# Minibinder design against a Sphingobacterium acyl dehydratase

Target sequence: MVIINNFEEYKSHEGKILGVSEWHTIDQAQINKFADATLDHQWIHVDTKKAEKDGPFNSTIAHGYLTLSLIPYLWKQIAEVRNVKMEINYGIENLRFGQPVLVNNQVQLQAKIKSITDLRGVVKAVIQATLLINDQKKPAYVGDVVFLYHFN

Starting binder: SSEQNKSPLRFIIKQFEEFIGKSEAVEKLKEILENGEDPREAILEALDELKEKVDEPIREQVEEIEEMIKNGEGDAEEILNETAIMFIWITFN

Co-folded model of the target and the binder:
């Protein structure tokens, strides 16, 4: 885990991979809870019998948005940003989903610092988030996560 | 393996038939499901038909897979999986 105490320390990582999270297993229980929360019960996510019979991978798959929604949890395993008055999860840009995450696959977040900018006392961090899938060459997604900070 | 390829092939045949209807390319893919031949040329033909039925950004994804086939980039398994993945994101979000 990388400790970041101020803007200059954050800026020093610009253009570099900051780190990776632990591996996280997405099981069917988690997928089903996300389906209930988002009202997305499409058969490829929740109907194990139909997904095994009619799906292209003989398995249910996680919702793309479930895999995306794990970013705050996985990010906290990579970095701790200290001395902050305010931290805002501002947005996501340039997101493209790729390899489906099958049930019981393990995923890991890789974070690369794309840019760190001081906008009149508001620090904008653009983090290139890549969600890796264990034993697979292609990621589940790549996208730019935008955090805003006010340092003390 | 040809057995590993049957699930994605069966899935994309169903998806192609849904989007482009009955066609010579779809019938070739059904024959390939039975005999285990290389599906890539028939997929290219079906993608050419699909391209006429879809708009951007889906058309760009179709063209990406077509270019993989035309350039010899990817074996049959890879092309089947890429085509199946395209249909997954078109159909299910």
């Amino acid at each position: 885990m990388v400790i970041i105490n101020n803007f200059e320390e954050y800026k020093s990582h610009e253009g570099k991979i900051l780190g990776v999270s632990e591996w996280h297993t997405i099981d069917q229980a988690q997928i089903n809870k996300f389906a209930d929360a988002t009202l997305d019960h499409q058969w490829i996510h929740v109907d194990t019998k139909k997904a095994e019979k009619d799906g292209p991978f003989n398995s249910t798959i996680a919702h793309g948005y479930l895999t995306l929604s794990l970013i705050p949890y996985l990010w906290k395993q990579i970095a701790e940003v200290r001395n902050v008055k305010m931290e805002i999860n501002y947005g996501i840009e340039n997101l493209r989903f790729g390899q489906p995450v099958l049930v019981n696959n393990q995923v890991q977040l890789q974070a690369k610092i794309k840019s760190i900018t001081d906008l009149r006392g508001v620090v904008k961090a653009v983090i290139q988030a890549t969600l890796l899938i264990n034993d697979q060459k292609k990621p589940a997604y790549v996208g730019d996560v935008v955090f805003l900070y006010h340092f003390n | 393996s040809s057995e590993q390829n049957k699930s994605p092939l069966r899935f994309i045949i169903k998806q192609f038939e849904e989007f482009i209807g009955k066609s010579e390319a779809v019938e070739k893919l059904k024959e390939i499901l039975e005999n285990g031949e290389d599906p890539r040329e028939a997929i290219l033909e079906a993608l050419d038909e699909l391209k006429e039925k879809v708009d951007e950004p889906i058309r760009e994804q179709v063209e990406e897979i077509e270019e993989m086939i035309k350039n010899g980039e990817g074996d049959a398994e890879e092309i089947l999986n890429e085509t199946a993945i395209m249909f997954i994101w078109i159909t299910f979000n």

All structures and outcomes here come from computation, and no affinity has been measured.

## 1. P57E+G74S+N93S

P57E+G74S+N93S is predicted to improve binding and becomes the current lead. Binder positions 57 (helix 4) and 74 (a loop) make no consistent target contact before or after, while terminal S93 now grazes target D40 and Q42. The contacts explain little, though replacing a helical proline may steady the fold.

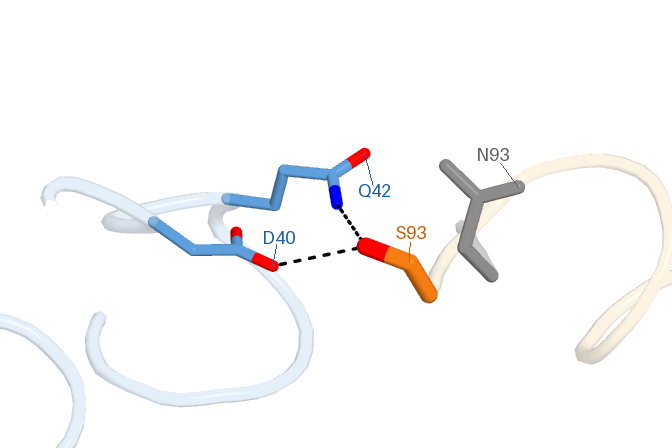
N93S beside target D40 and Q42, with the old side chain in gray, the new one in orange and target residues in blue. The close-ups each come from a single predicted structure, whose polar contacts are dashed; a bond that most other predictions lack is treated as absent in the text.

## 2. W89N+F92Y+S93L

With W89N+F92Y+S93L, computed binding goes down. In binder helix 5, W89 lies against target G64, F97 and P100; asparagine keeps only its hydrogen bond to the target G98 backbone. Binder Y92 adds hydrogen bonds to target W43 and H45, and L93 reaches target G64, Y65 and F97. These gains may not repay the loss of the broad indole ring.

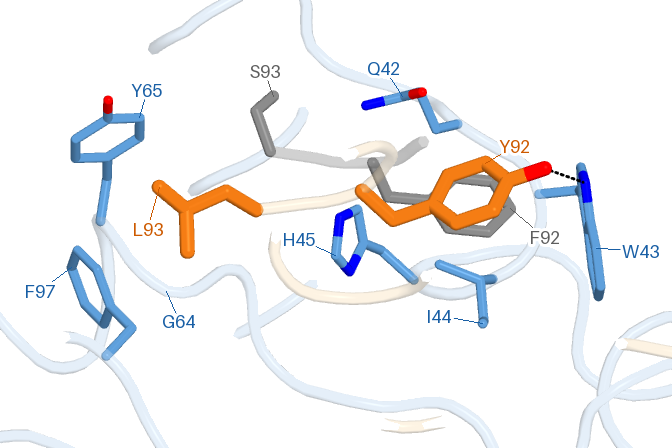
F92Y and S93L with target Q42, W43, I44, H45, G64, Y65 and F97.

## 3. K22D+Q61K

K22D+Q61K is predicted to be tolerated, and the current lead stays. Binder loop position 22 has no lasting target contact either way. In helix 4, K61 loses glutamine's faint contact with target R96, and binder E64 loses its salt bridge to that arginine, while binder F92 gains a backbone hydrogen bond to target Q42.

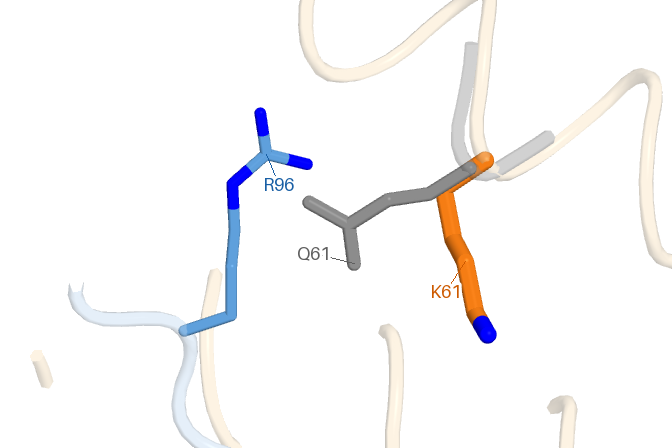
Q61K near target R96.

## 4. W89N+S93L

W89N+S93L is a poorer predicted binder than the current lead. Binder N89 only skims target F97 and G98, without tryptophan's packing or hydrogen bond, and L93 is as peripheral as serine. Both W89N mutants fall behind, suggesting that this surface needs a large ring, although both also carry S93L.

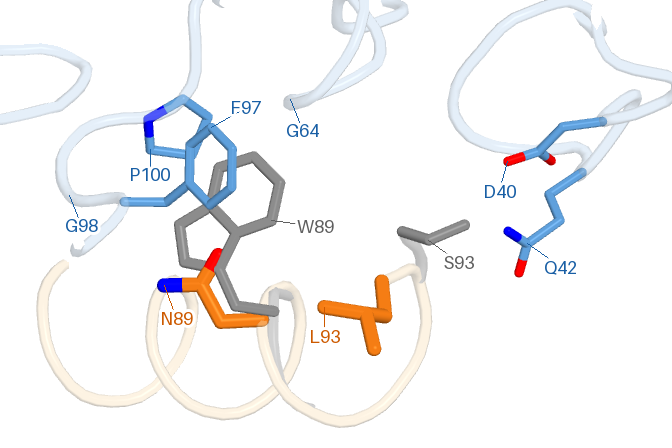
W89N and S93L with target D40, Q42, G64, F97, G98 and P100.

## 5. F11N+S93L

F11N+S93L is predicted to be severely damaging, and the mutant cannot be placed reliably on the target. In the current lead, F11 of helix 1 rests on target P56. Aromatic faces pair well with proline rings, so a small polar amide plausibly removes an anchor, though S93L may contribute.

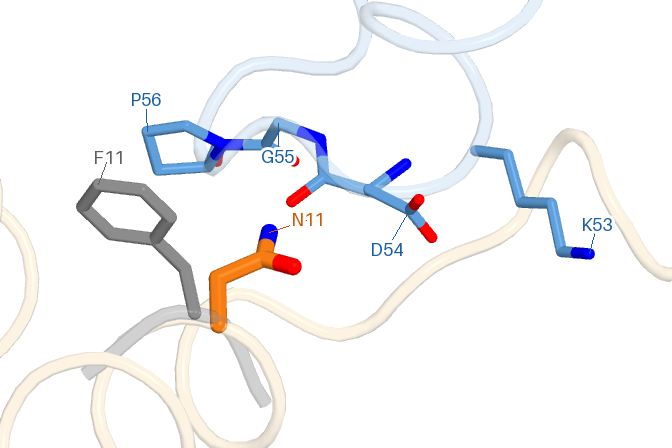
F11N, laid onto the earlier design's pose, with target K53, D54, G55 and P56.

## 6. A84S+I85L

For A84S+I85L, the predicted effect is strongly negative. In helix 5, S84 still meets target P56, but L85 keeps only target F57 and loses P100. The binder shifts: its I88 leaves target I61, its E64 leaves target R96, and its D75 and E77 replace E82 as partners of target K138. Serine's polarity or leucine's different branching could upset the fit.

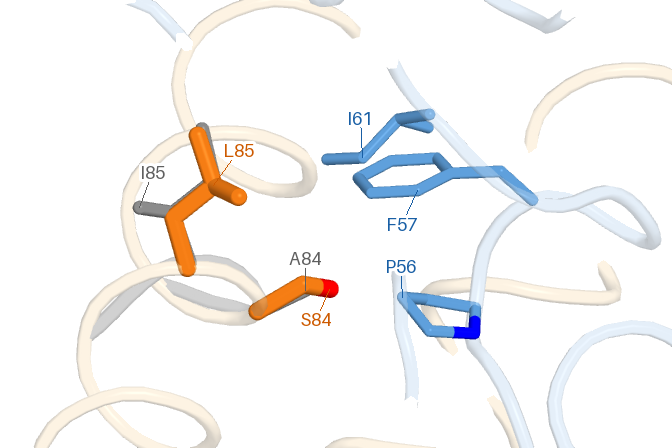
I85L and A84S with target P56, F57 and I61, the old binder laid onto the new pose.

## 7. R10Q+S93H

R10Q+S93H is predicted to impair binding. Neither arginine nor glutamine at binder position 10 holds a target contact. H93 brushes target G64 and Y65 instead of D40 and Q42. These marginal contacts leave the decline unexplained.

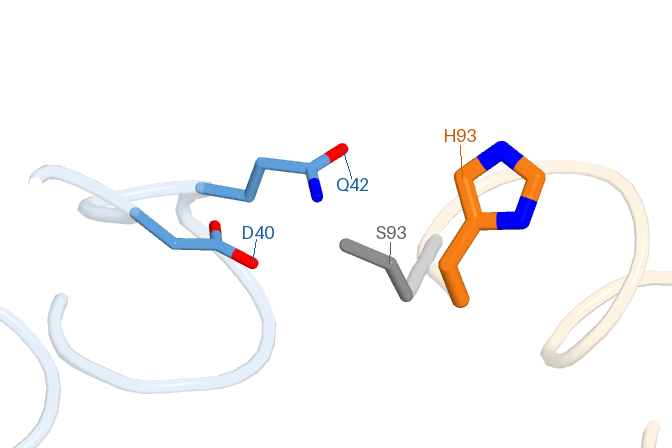
S93H beside target D40 and Q42.

## 8. S1W+E64Q

S1W+E64Q leaves computed binding about level, so neither change is kept. Tryptophan at the binder's N-terminus finds no partner, just like serine. Neutral Q64 gives up the salt bridge to target R96, which looks dispensable, as in mutant 3.

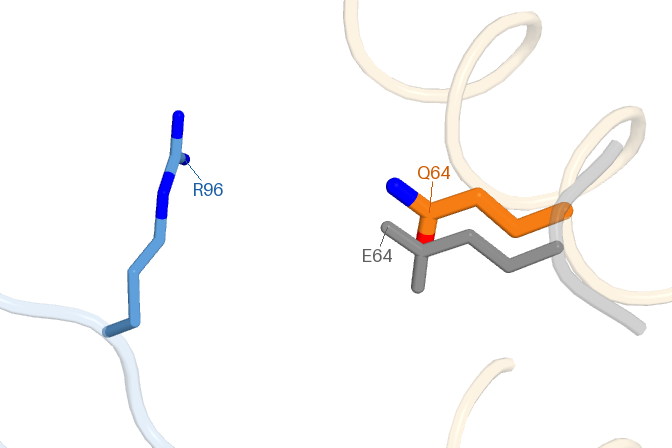
E64Q near target R96.

## 9. R10I+F11L+A84I

With R10I+F11L+A84I, computed binding drops sharply, and no credible complex emerges. Binder F11 and A84 both sit against target P56 in the current lead, while R10 is uninvolved. Losing the aromatic face and enlarging the alanine could each spoil the fit around that proline.

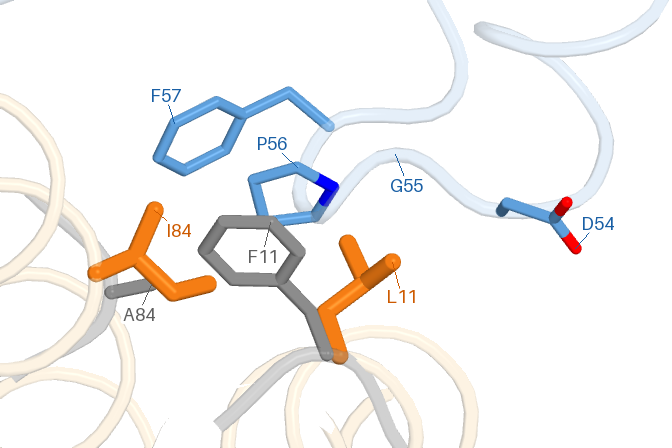
F11L and A84I, laid onto the earlier design's pose, with target D54, G55, P56 and F57.

## 10. I85L+I88G+T91Y

I85L+I88G+T91Y is a much poorer predicted binder, with no dependable placement. All three changes lie in helix 5. In the current lead, I85 covers target F57 and P100, I88 fits among target I44, P56 and I61, and T91 just reaches target Q42. Glycine would empty a hydrophobic site and loosen the helix, making I88G a likely but unproven cause.

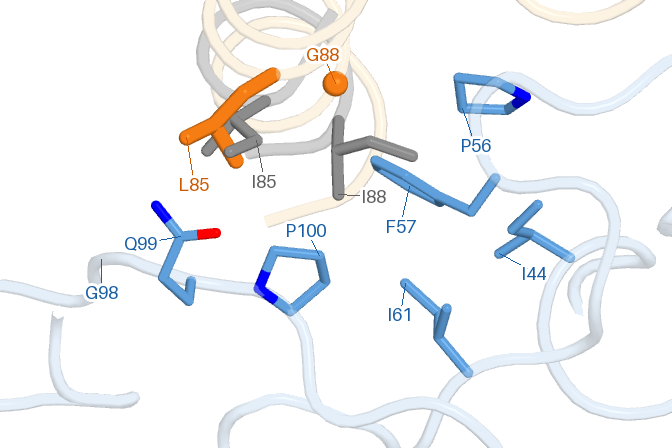
I85L and I88G with target I44, P56, F57, I61, G98, Q99 and P100.

## 11. F11W+T91Y+F92Y

F11W+T91Y+F92Y is predicted to impair binding greatly. Binder W11 spreads over target G55 and P56, while binder A84 moves from P56 to target F57 and I85 loses F57. Y91 stays marginal, and Y92 trades packing against target W43 for a hydrogen bond to it. The extra bulk may push neighboring side chains out of place.

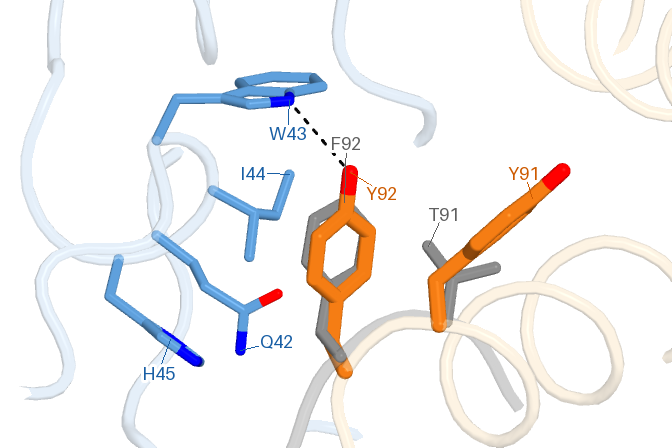
F92Y and T91Y with target Q42, W43, I44 and H45.

## 12. E82D+F92L

The predicted effect of E82D+F92L is negative. In helix 5, the shorter D82 preserves the salt bridge to target K138. Binder L92 contacts target Q42 and I44 but no longer W43, so lost aromatic packing is the likelier cause.

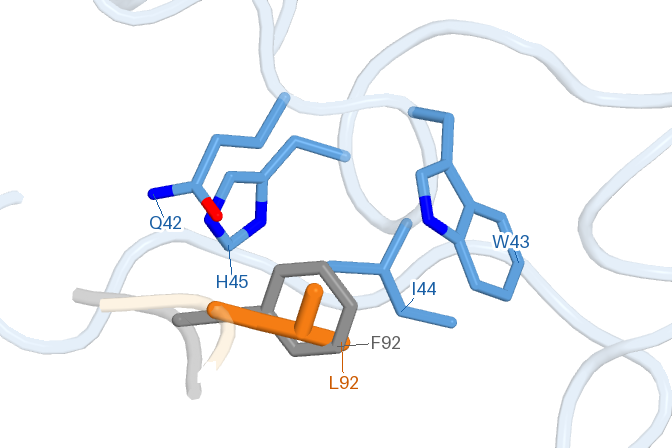
F92L with target Q42, W43, I44 and H45.

## 13. P8R+F11M+E78D

P8R+F11M+E78D is predicted to be highly damaging. In helix 1, R8 turns proline's slight contact into packing on target P56 and F57, with a hydrogen bond to the P56 backbone. Binder M11 still touches P56, but binder A84 loses it and I88 loses target I61. Binder D78 no longer reaches target K138. Flexible methionine may support the surrounding packing less well than phenylalanine.

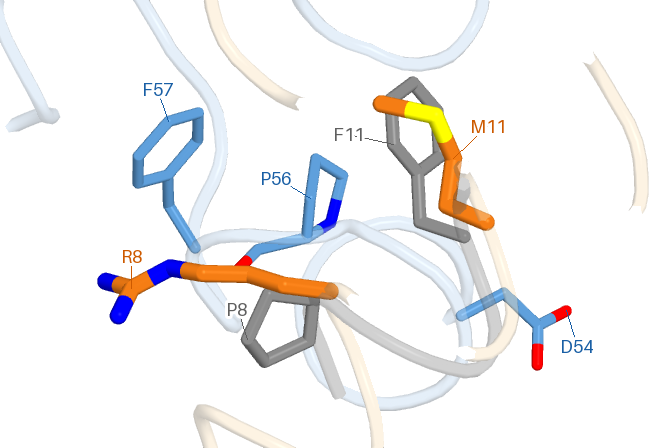
P8R and F11M with target D54, P56 and F57.

## 14. R10I+E82Q

R10I+E82Q is predicted to be neutral and is not carried forward. Binder position 10 again makes no regular contact. Q82 exchanges the salt bridge to target K138 for light contact with it and target Q99, so this charge pair seems optional. The result also points away from R10I as the problem in mutant 9.

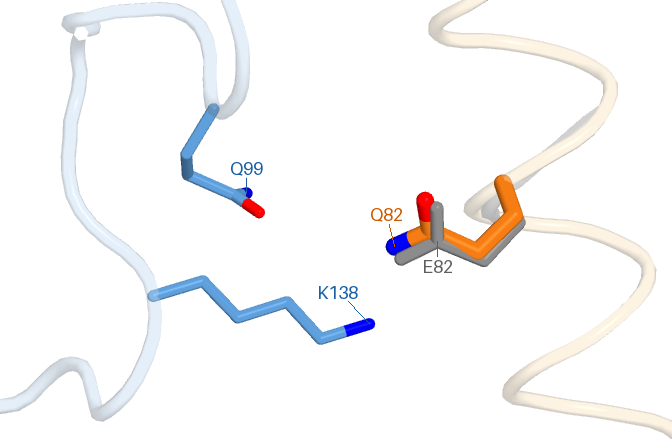
E82Q near target Q99 and K138.

## 15. P8R+R10H

With P8R+R10H, computed binding is essentially unchanged, and the current lead stands. Binder R8 lies along target P56 and F57, and H10 grazes target D54. Binder I85 loses F57, perhaps offsetting the gain. Since arginine can be accommodated here, F11M becomes the stronger suspect in mutant 13.

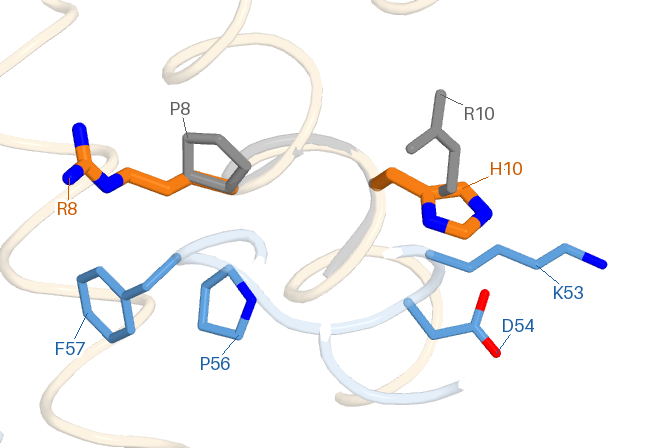
P8R and R10H with target K53, D54, P56 and F57.

## 16. P8K+I85T

P8K+I85T is predicted to be advantageous and becomes the current lead. Binder K8 packs against target P56 and F57, probably through its hydrocarbon stem. T85 releases F57 but keeps target P100. Binder N81 gains a hydrogen bond to target Q99, and the F92 backbone gains one to target Q42. Threonine retains isoleucine's β-branching and may leave room for lysine, but neither change is tested alone.

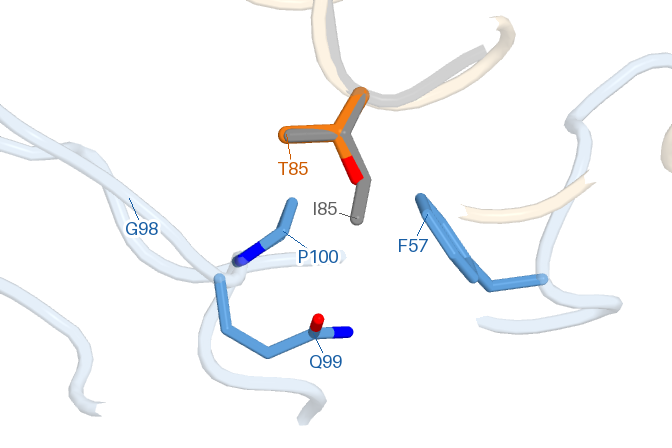
I85T with target F57, G98, Q99 and P100.

## The resulting design

The best design is mutant 16, which carries P8K+P57E+G74S+I85T+N93S. It has a confidently modelled interface and is a far better predicted binder than the start.

Final binder: SSEQNKSKLRFIIKQFEEFIGKSEAVEKLKEILENGEDPREAILEALDELKEKVDEEIREQVEEIEEMIKNGESDAEEILNETATMFIWITFS

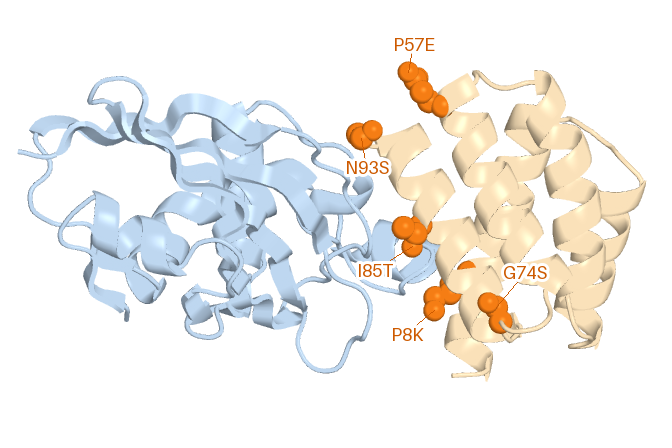
The whole final complex, with the target pale blue, the binder pale orange and side chains that differ from the start as orange spheres.

## What this target wants

The predictions favor a largely nonpolar face on binder helix 5, supported by helix 1. Since every mutant combines changes, the preferences at single positions are inferences.

Around target P56, they favor phenylalanine at binder position 11, a small alanine at 84 and a hydrophobic isoleucine at 88, which also reaches target I44, F57 and I61. Binder W89 supplies a broad ring for target G64, F97 and P100 and a hydrogen bond to the G98 backbone, while binder F92 covers target Q42, W43 and I44. Lysine at 8 paired with threonine at 85 suits target P56, F57 and P100.

At the edges, binder S7 and N81 form hydrogen bonds with target N58 and Q99, respectively. The salt bridges from binder E64 and E82 can each be lost with little predicted cost.

The predictions argue against replacing binder F11, even with another hydrophobic residue, and against shrinking I88 or W89. Mutants with serine or isoleucine at 84, leucine at 85, tyrosine at 91, leucine or tyrosine at 92, or leucine or histidine at 93 also fall behind in computed binding.